# Designing a minibinder for a Flavobacteriaceae KTSC domain-containing protein

The surface this binder covers combines a largely hydrophobic helix face, neighboring strands and loops near the end of the target chain. The target is a KTSC domain-containing protein from Flavobacteriaceae, possibly a single domain of it, and the binder is a 66-residue helical miniprotein. All structures and effects on binding described here come from computation rather than measurement.

Target sequence: MKNLLKYFIGIFILCLSVNTFSQEFACVELINYVKKEGREIGSVSSIQLINSSWLKKVTCYNIDGNLAVIANIKTNDYSLYGKDYIFCGITSYNWNAFNNSLYLLNSTYGELFHKYIFDYKCDCY

Starting binder sequence: QDLERAEAIFSEFLRDFRRRARAGGPSILGALTSFRELAREHPFSRAERRRFGNELVLAWLEERSQ

In silico complex, binder last:
């Protein structure tokens, strides 16, 4: 009994470690695919985001009528560059609302990103 | 067991995805949208949703490599 339990616990721990590594790999490969095969339909450049401490670039892609957003986000103060994150299932309405100059009269890009994009993190994370 | 039911539901979804992918089916972005709809209809735990979403993308990568 004890040997079987030890093996079960070991297998369970190994499965958790593999899943964590696979999730990071899966999202990276999805980002690479979207950047390579997607048609860029709009972006908010680093120049437009110069006043944001964390949101460094946002680009929307289309693949076969499906929108994805890739956002470069700085996650710590010591990095010169942000990390790419991918957001899936973005509607045209949400992208256009995020990228609407009229909304910038009373909101920052960071606030608009939280409102329209942030909840759509792809399920590979 | 909710886990056994969740795995059965996802296993069927994944089998259907692989079948369609081999036949030139929908893009991965479309498949992820369908998965989000599945997860809305069925009470997956947060851990299950993360695992299944990751497995879907890995399955897509595997099908592309063949």
């Amino acid at each position: 009994m004890k040997n079987l339990l030890k093996y079960f616990i070991g297998i369970f721990i190994l499965c958790l470690s593999v899943n964590t590594f696979s999730q990071e790999f899966a999202c990276v490969e999805l980002i690479n695919y979207v950047k390579k095969e997607g048609r860029e339909i709009g972006s908010v450049s680093s120049i437009q985001l110069i006043n944001s401490s964390w949101l460094k670039k946002v680009t929307c892609y289309n693949i076969d009528g499906n929108l994805a957003v890739i956002a470069n986000i700085k996650t710590n103060d010591y990095s010169l560059y942000g990390k790419d994150y991918i957001f899936c299932g973005i509607t045209s309405y949400n992208w256009n609302a995020f990228n609407n100059s009229l909304y910038l009269l009373n909101s920052t890009y960071g606030e608009l990103f939280h409102k329209y994009i942030f909840d759509y993190k792809c399920d590979c994370y | 067991q909710d886990l056994e039911r969740a795995e059965a539901i996802f296993s069927e979804f994944l089998r259907d995805f692989r079948r369609r992918a081999r036949a030139g089916g929908p893009s991965i972005l479309g498949a992820l949208t369908s998965f989000r709809e599945l997860a809305r209809e069925h009470p997956f735990s947060r851990a299950e949703r993360r695992r299944f979403g990751n497995e879907l993308v890995l399955a897509w990568l595997e099908e592309r490599s063949q």

The binder's second and third helices face the target's helix around Leu30 and Tyr33, its strands around Asn66 and its tail around Asp123. Every edit is to the binder, and each variant is made from and compared with the best design so far.

## Variant 1

Problem: What happens when Gly53Val adds a branched side chain to the third helix?

Solution: The variant ranks worse and is set aside. Gly53 only grazes the target's Asp123 and Cys124, whereas valine packs against both. Binder Leu32 and Val57 also reach the target's Leu30, but Phe35 loses target Asp123 and Leu58 loses target Ala26. The added bulk may shift the helices at a net cost.

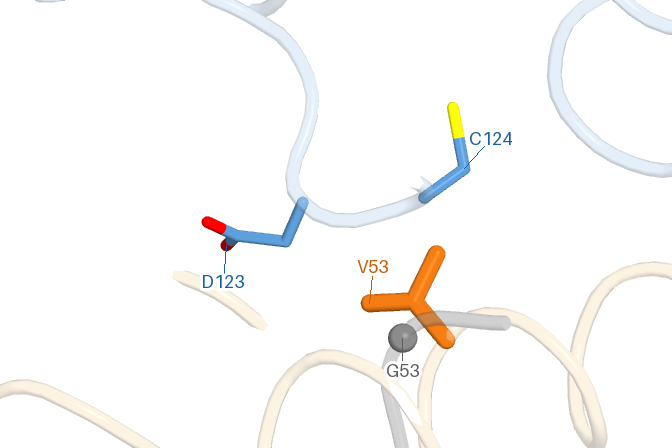
Gly53Val beside the target's Asp123 and Cys124, with the old side chain in gray, the new in orange and target residues in blue. The close-ups each come from a single predicted structure, whose polar contacts are dashed; only those that persist from model to model count as bonds in the text.

## Variant 2

Problem: How does Trp60Tyr, an exchange of aromatics in the third helix, affect the design?

Solution: It is expected to reduce affinity, so Trp60 stays. Tryptophan spans the target's Leu30 and Tyr33. Tyrosine keeps Tyr33 and hydrogen-bonds to it but gives up Leu30, while binder Arg64 also loses Tyr33. Despite new packing by binder Leu32 and Asn54, the broader ring seems to suit this hydrophobic patch better.

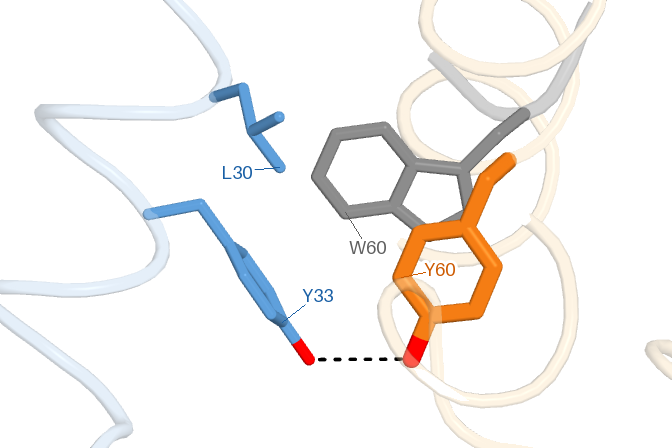
Trp60Tyr with the target's Leu30 and Tyr33.

## Variant 3

Problem: Ile28Lys and Gly30Asp put charges into the second helix. How does the design respond?

Solution: It ranks far worse, with no reliable placement on the target, and both edits are dropped. Ile28 normally rests on the target's Leu30 and Tyr33, and Gly30 brushes the target's Asn66. A charge in that hydrophobic contact is plausibly costly, although aspartate may contribute too.

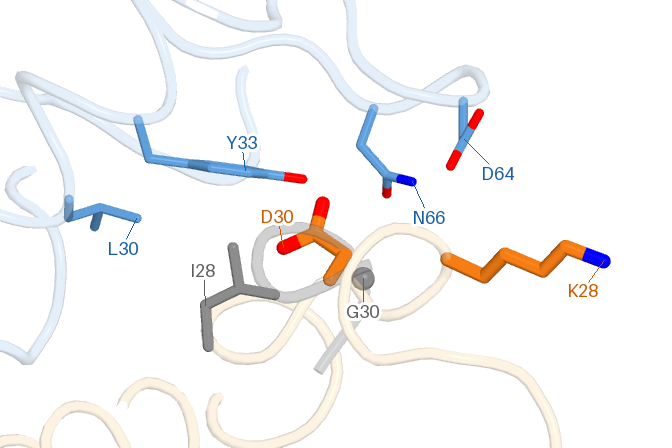
Ile28Lys and Gly30Asp overlaid on the earlier design's pose, with target Leu30, Tyr33, Asp64 and Asn66.

## Variant 4

Problem: What follows from pairing Phe35Leu in the second helix with Arg64Lys in the third?

Solution: A large reduction in affinity is expected, and neither edit is kept. Leucine fails to hold the contact that Phe35 makes with the target's Asp123, and lysine only skims the target's Tyr33, where Arg64 packs. Binder Arg49 and Leu58 lose packing too. Both replacements lack a flat group that may matter, but their effects cannot be separated.

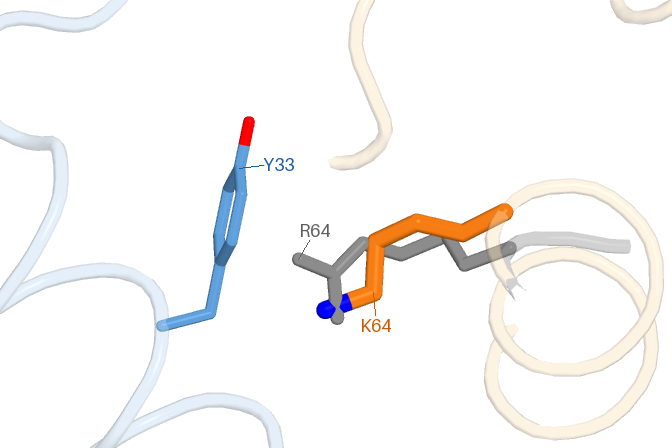
Arg64Lys next to the target's Tyr33.

## Variant 5

Problem: Where does the design rank with Arg49Asn and Arg64Tyr, at opposite ends of the third helix?

Solution: It ranks far worse and is discarded, its bound position now uncertain. Before the edits, Arg49 forms a salt bridge with the target's Asp123 and Arg64 lies against the target's Tyr33. Short, neutral asparagine cannot make that charge pair, a likely cost, though this variant leaves the tyrosine's share unknown.

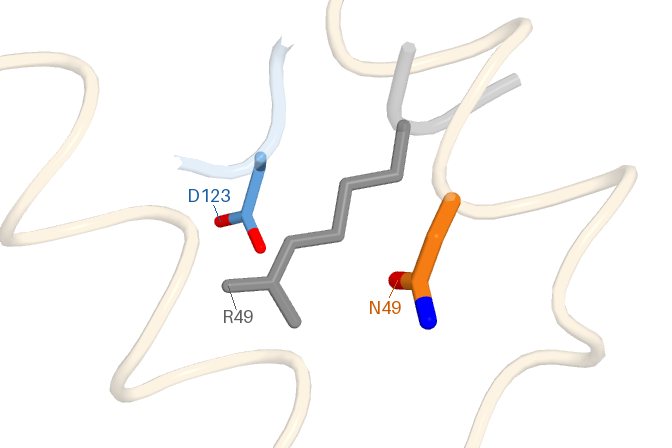
Arg49Asn near the target's Asp123.

## Variant 6

Problem: What does trimming a third-helix side chain with Leu58Ala do?

Solution: The ranking is essentially unchanged, and Leu58 is retained. Leucine packs against the target's Phe25 and Ala26, while alanine meets the target's Phe21 instead, and binder Asn54 gains packing with target Cys124. Either these contacts compensate or the leucine contributes little.

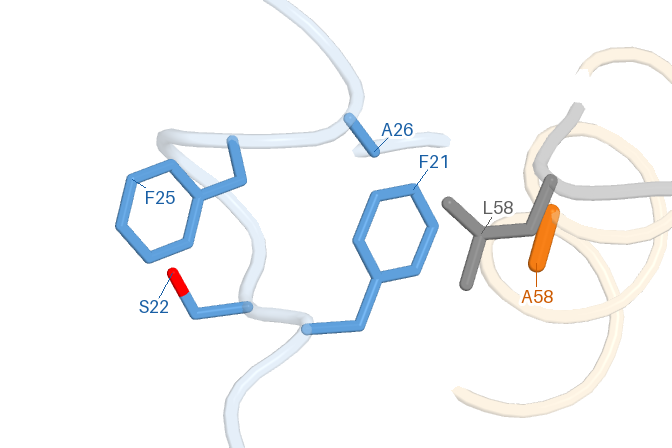
Leu58Ala among the target's Phe21, Ser22, Phe25 and Ala26.

## Variant 7

Problem: Gly25Lys and Ser27Asn alter the loop before the second helix. What is the result?

Solution: The pair is expected to enhance affinity, and both edits are carried forward. Ser27 only grazes the target's Ile63, Asp64 and Asn66, whereas the longer asparagine hydrogen-bonds to Asn66. Gly25 has no consistent contact, while lysine just reaches the oppositely charged target Asp64. Binder Val57 also gains target Cys124. Better polar matching may explain the gain, but neither edit can be credited alone.

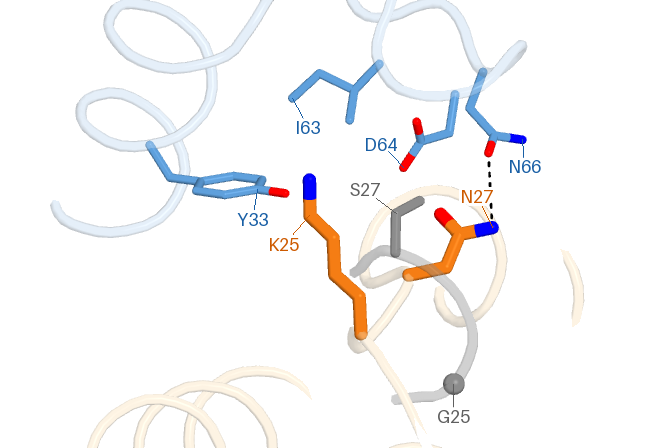
Ser27Asn and Gly25Lys with the target's Tyr33, Ile63, Asp64 and Asn66.

## Variant 8

Problem: How do Leu29Thr in the second helix and Leu61Met in the third fare together?

Solution: The variant ranks far worse, lacks a dependable bound arrangement and is dropped. In the best design so far, Leu29 nestles among the target's Val34, Ile63, Asn66 and Ala68, and Leu61 covers the target's Phe25 and Glu29. Smaller, polar threonine probably fills the first site poorly, but methionine may share the blame.

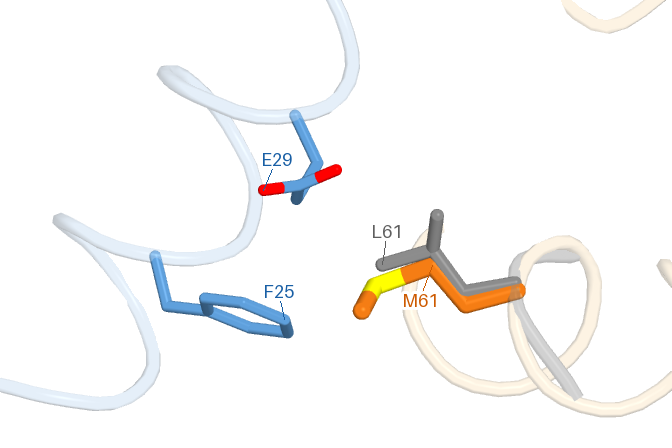
Leu61Met superimposed on the earlier design's pose, with target Phe25 and Glu29.

## Variant 9

Problem: What is the effect of Lys25Ala in the loop combined with Leu58Glu in the third helix?

Solution: Affinity is expected to fall, so Lys25 and Leu58 remain. Alanine loses the lysine's faint contact with the target's Asp64. Glutamate leaves the target's Phe25 and Ala26 and merely brushes its Ser22. Binder Asn54 replaces Val57 against target Cys124. Since alanine is tolerated at 58, the cost may lie in the new charge there, the lost charge at 25, or both.

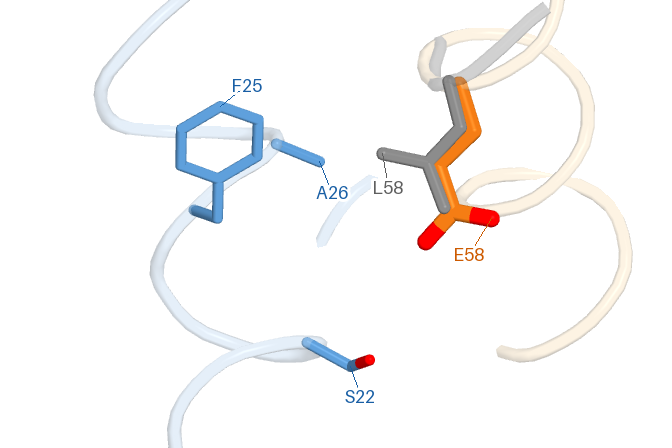
Leu58Glu beside the target's Ser22, Phe25 and Ala26.

## Variant 10

Problem: Ile28Val and Arg64Gln shorten side chains in the second and third helices. What happens?

Solution: This design ranks far worse and is set aside. Valine still packs against the target's Leu30 and Tyr33, while glutamine loses the arginine's light touch on Tyr33. Elsewhere, binder Trp60 loses target Leu30, Val57 loses target Cys124, and Asn54 gains Cys124 packing but gives up its backbone hydrogen bond to target Asp123. The interface seems to loosen broadly, with neither edit singled out.

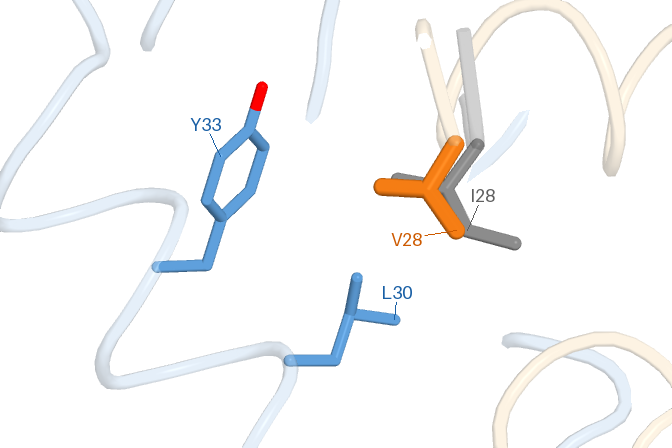
Ile28Val against the target's Leu30 and Tyr33.

## Variant 11

Problem: How does the third helix take Asn54Ala together with Leu58Met?

Solution: The edits are expected to reduce affinity and are not adopted. Alanine keeps the asparagine's packing with the target's Gln23 but lacks its hydrogen bonds to the backbone of target Asp123 and Cys124. Methionine covers the target's Phe25 and Ala26, as leucine does, and binder Val57 loses Cys124. Losing this hold on the tail with nothing in return may be the cost, though neither edit is tested alone.

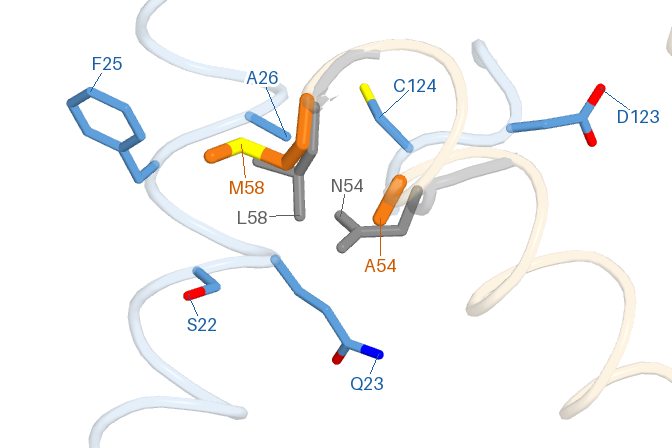
Asn54Ala and Leu58Met with target Ser22, Gln23, Phe25, Ala26, Asp123 and Cys124.

## Variant 12

Problem: What does Asp2Ser, at the start of the first helix, do to the ranking?

Solution: The variant ranks about the same, and Asp2 stays. Neither side chain makes a lasting contact with the target, which probably explains why removing this charge matters so little.

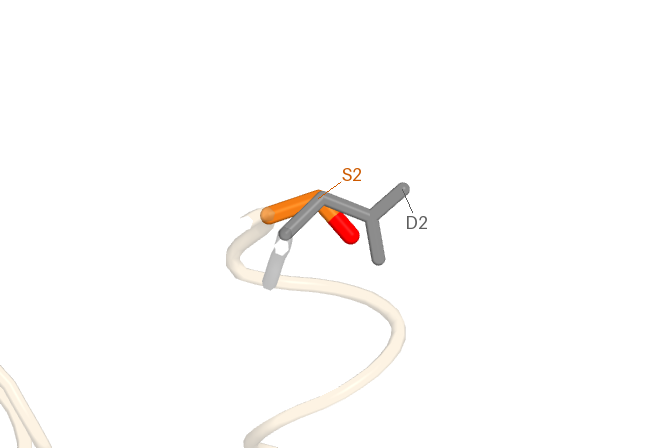
Asp2Ser, with no target residue near enough to be drawn.

## Variant 13

Problem: How does the design fare with Ile28Glu alone in the second helix?

Solution: It ranks far worse, with no trustworthy position on the target, so Ile28 is kept. The isoleucine's packing with target Leu30 and Tyr33 evidently matters, and glutamate would pay a price to shed water there. Together with the earlier lysine variant, this suggests that the site disfavors charge of either sign.

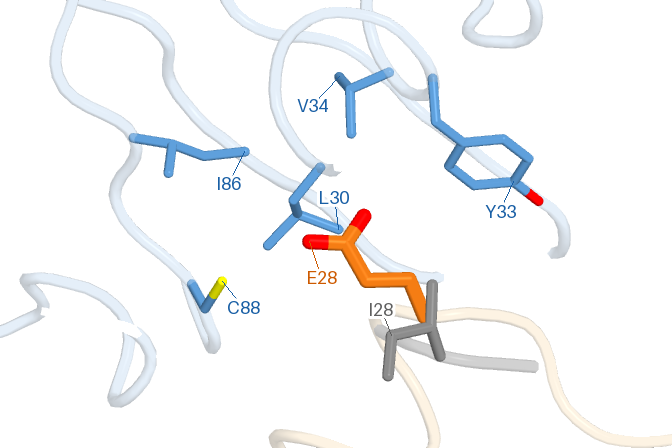
Ile28Glu laid over the earlier design's pose, with target Leu30, Tyr33, Val34, Ile86 and Cys88.

## Variant 14

Problem: What does Arg49Asn do by itself in the third helix?

Solution: It is expected to reduce affinity sharply and is dropped. Arginine packs against the target's Asp123 and pairs with its charge, whereas asparagine hardly reaches it. Binder Arg36 forms its own salt bridge to Asp123 and a hydrogen bond to the target's Cys88 backbone, but loses packing with target Tyr120. That rearrangement apparently cannot replace Arg49.

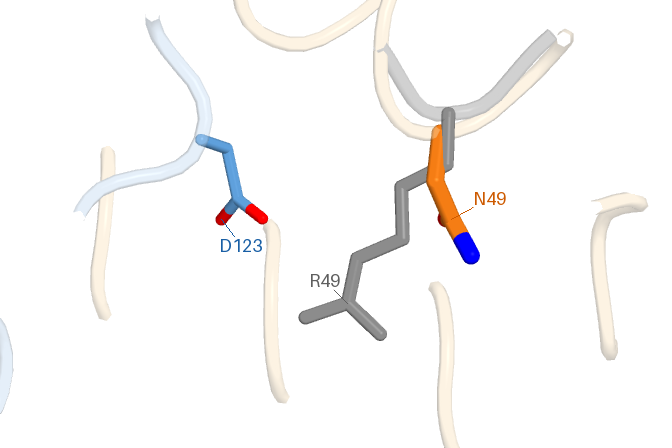
Arg49Asn and the target's Asp123.

## Variant 15

Problem: What comes of reversing a third-helix charge with Arg50Glu?

Solution: The variant ranks worse, leaving Arg50 in place. Arginine hydrogen-bonds to the backbone of the target's Tyr125, while glutamate only skirts target Asp123 and Tyr125. It cannot donate that bond, and the acidic tail may also repel it.

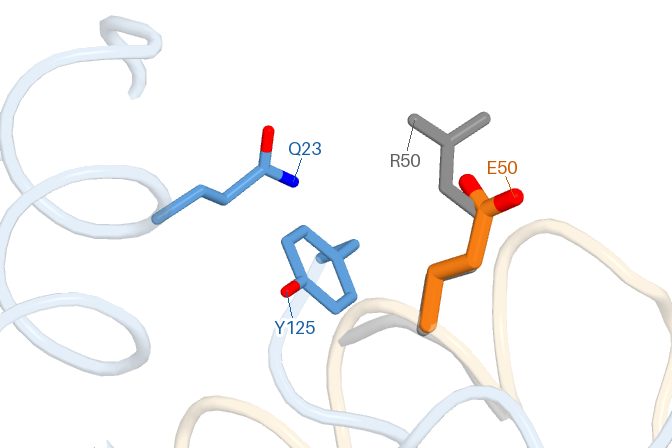
Arg50Glu with the target's Gln23 and Tyr125.

## Variant 16

Problem: What happens when Val57Met lengthens a side chain in the third helix?

Solution: Affinity is expected to rise, and this becomes the best design so far. Methionine keeps the valine's contacts with target Ala26 and Cys124 and adds Leu30. Binder Leu32 gains target Cys88, Trp60 gains target Glu29, and Arg36 hydrogen-bonds to the target's Tyr120 backbone. Binder Asn54 loses target Gln23 and its hydrogen bonds to the tail, so fuller hydrophobic packing appears to outweigh those contacts.

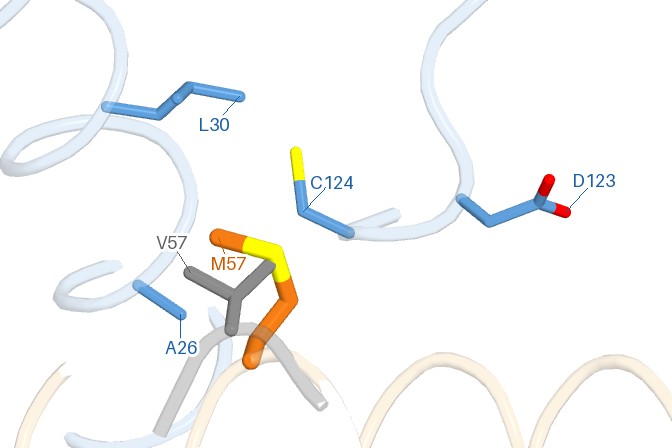
Val57Met among the target's Ala26, Leu30, Asp123 and Cys124.

## Variant 17

Problem: How does Phe35Asn, a polar edit in the second helix, compare?

Solution: It ranks far worse, and Phe35 is retained. The ring packs against the target's Asp123, which asparagine scarcely contacts. Binder Leu32 loses target Cys88, although Arg36 gains a hydrogen bond to that residue's backbone. Consistent with the leucine variant, a large ring seems to support the packing here.

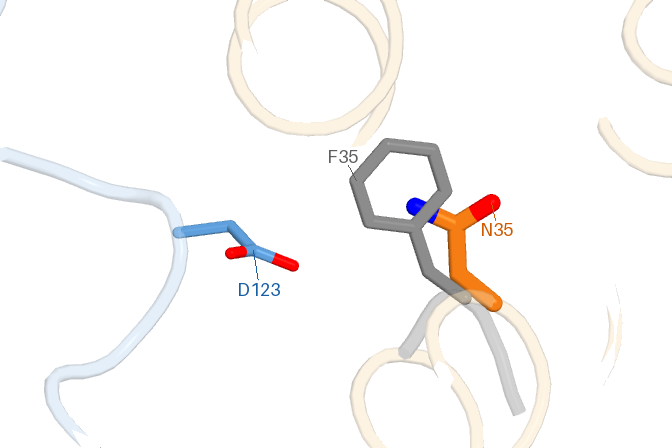
Phe35Asn beside the target's Asp123.

## What the target wants from a binder

The best design overall is variant 16, carrying Gly25Lys, Ser27Asn and Val57Met. It ranks far better than the start, and its interface is predicted with confidence.

Final binder sequence: QDLERAEAIFSEFLRDFRRRARAGKPNILGALTSFRELAREHPFSRAERRRFGNELMLAWLEERSQ

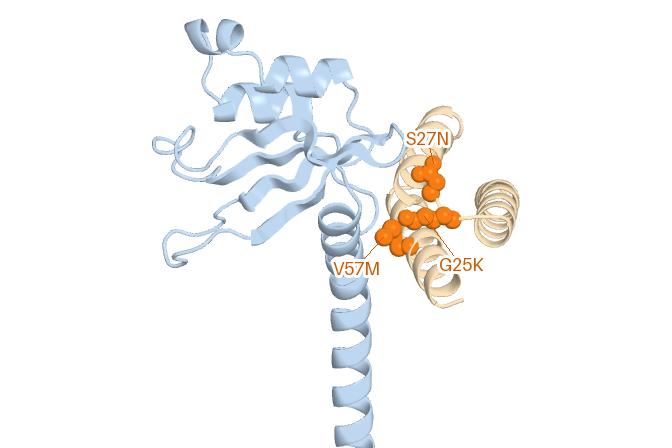
The final complex, with the target in pale blue, the binder in pale orange and side chains that differ from the start as orange spheres.

The predictions favor a hydrophobic center, with binder Ile28 and Trp60 covering the target's Leu30 and Tyr33, and a long, flexible Met57 spanning target Ala26, Leu30 and Cys124. Binder Leu29 against the target's strands and Leu61 against its Phe25 extend this patch, though they are only tested together.

At the target's tail, the predictions favor an aromatic Phe35 and a long, positive Arg49 against Asp123, and arginine over glutamate at binder position 50. Around the edge, they favor Asn27, hydrogen-bonded to target Asn66, in combination with Lys25. Binder Arg64 ends in a salt bridge with target Glu29, and every variant replacing it ranks far worse, though always alongside another edit.

The predictions argue against charge at binder position 28, smaller side chains at 35, 49 and 60, and valine at 53. Serine at 2 and alanine at 58 appear tolerated, with no expected gain in affinity.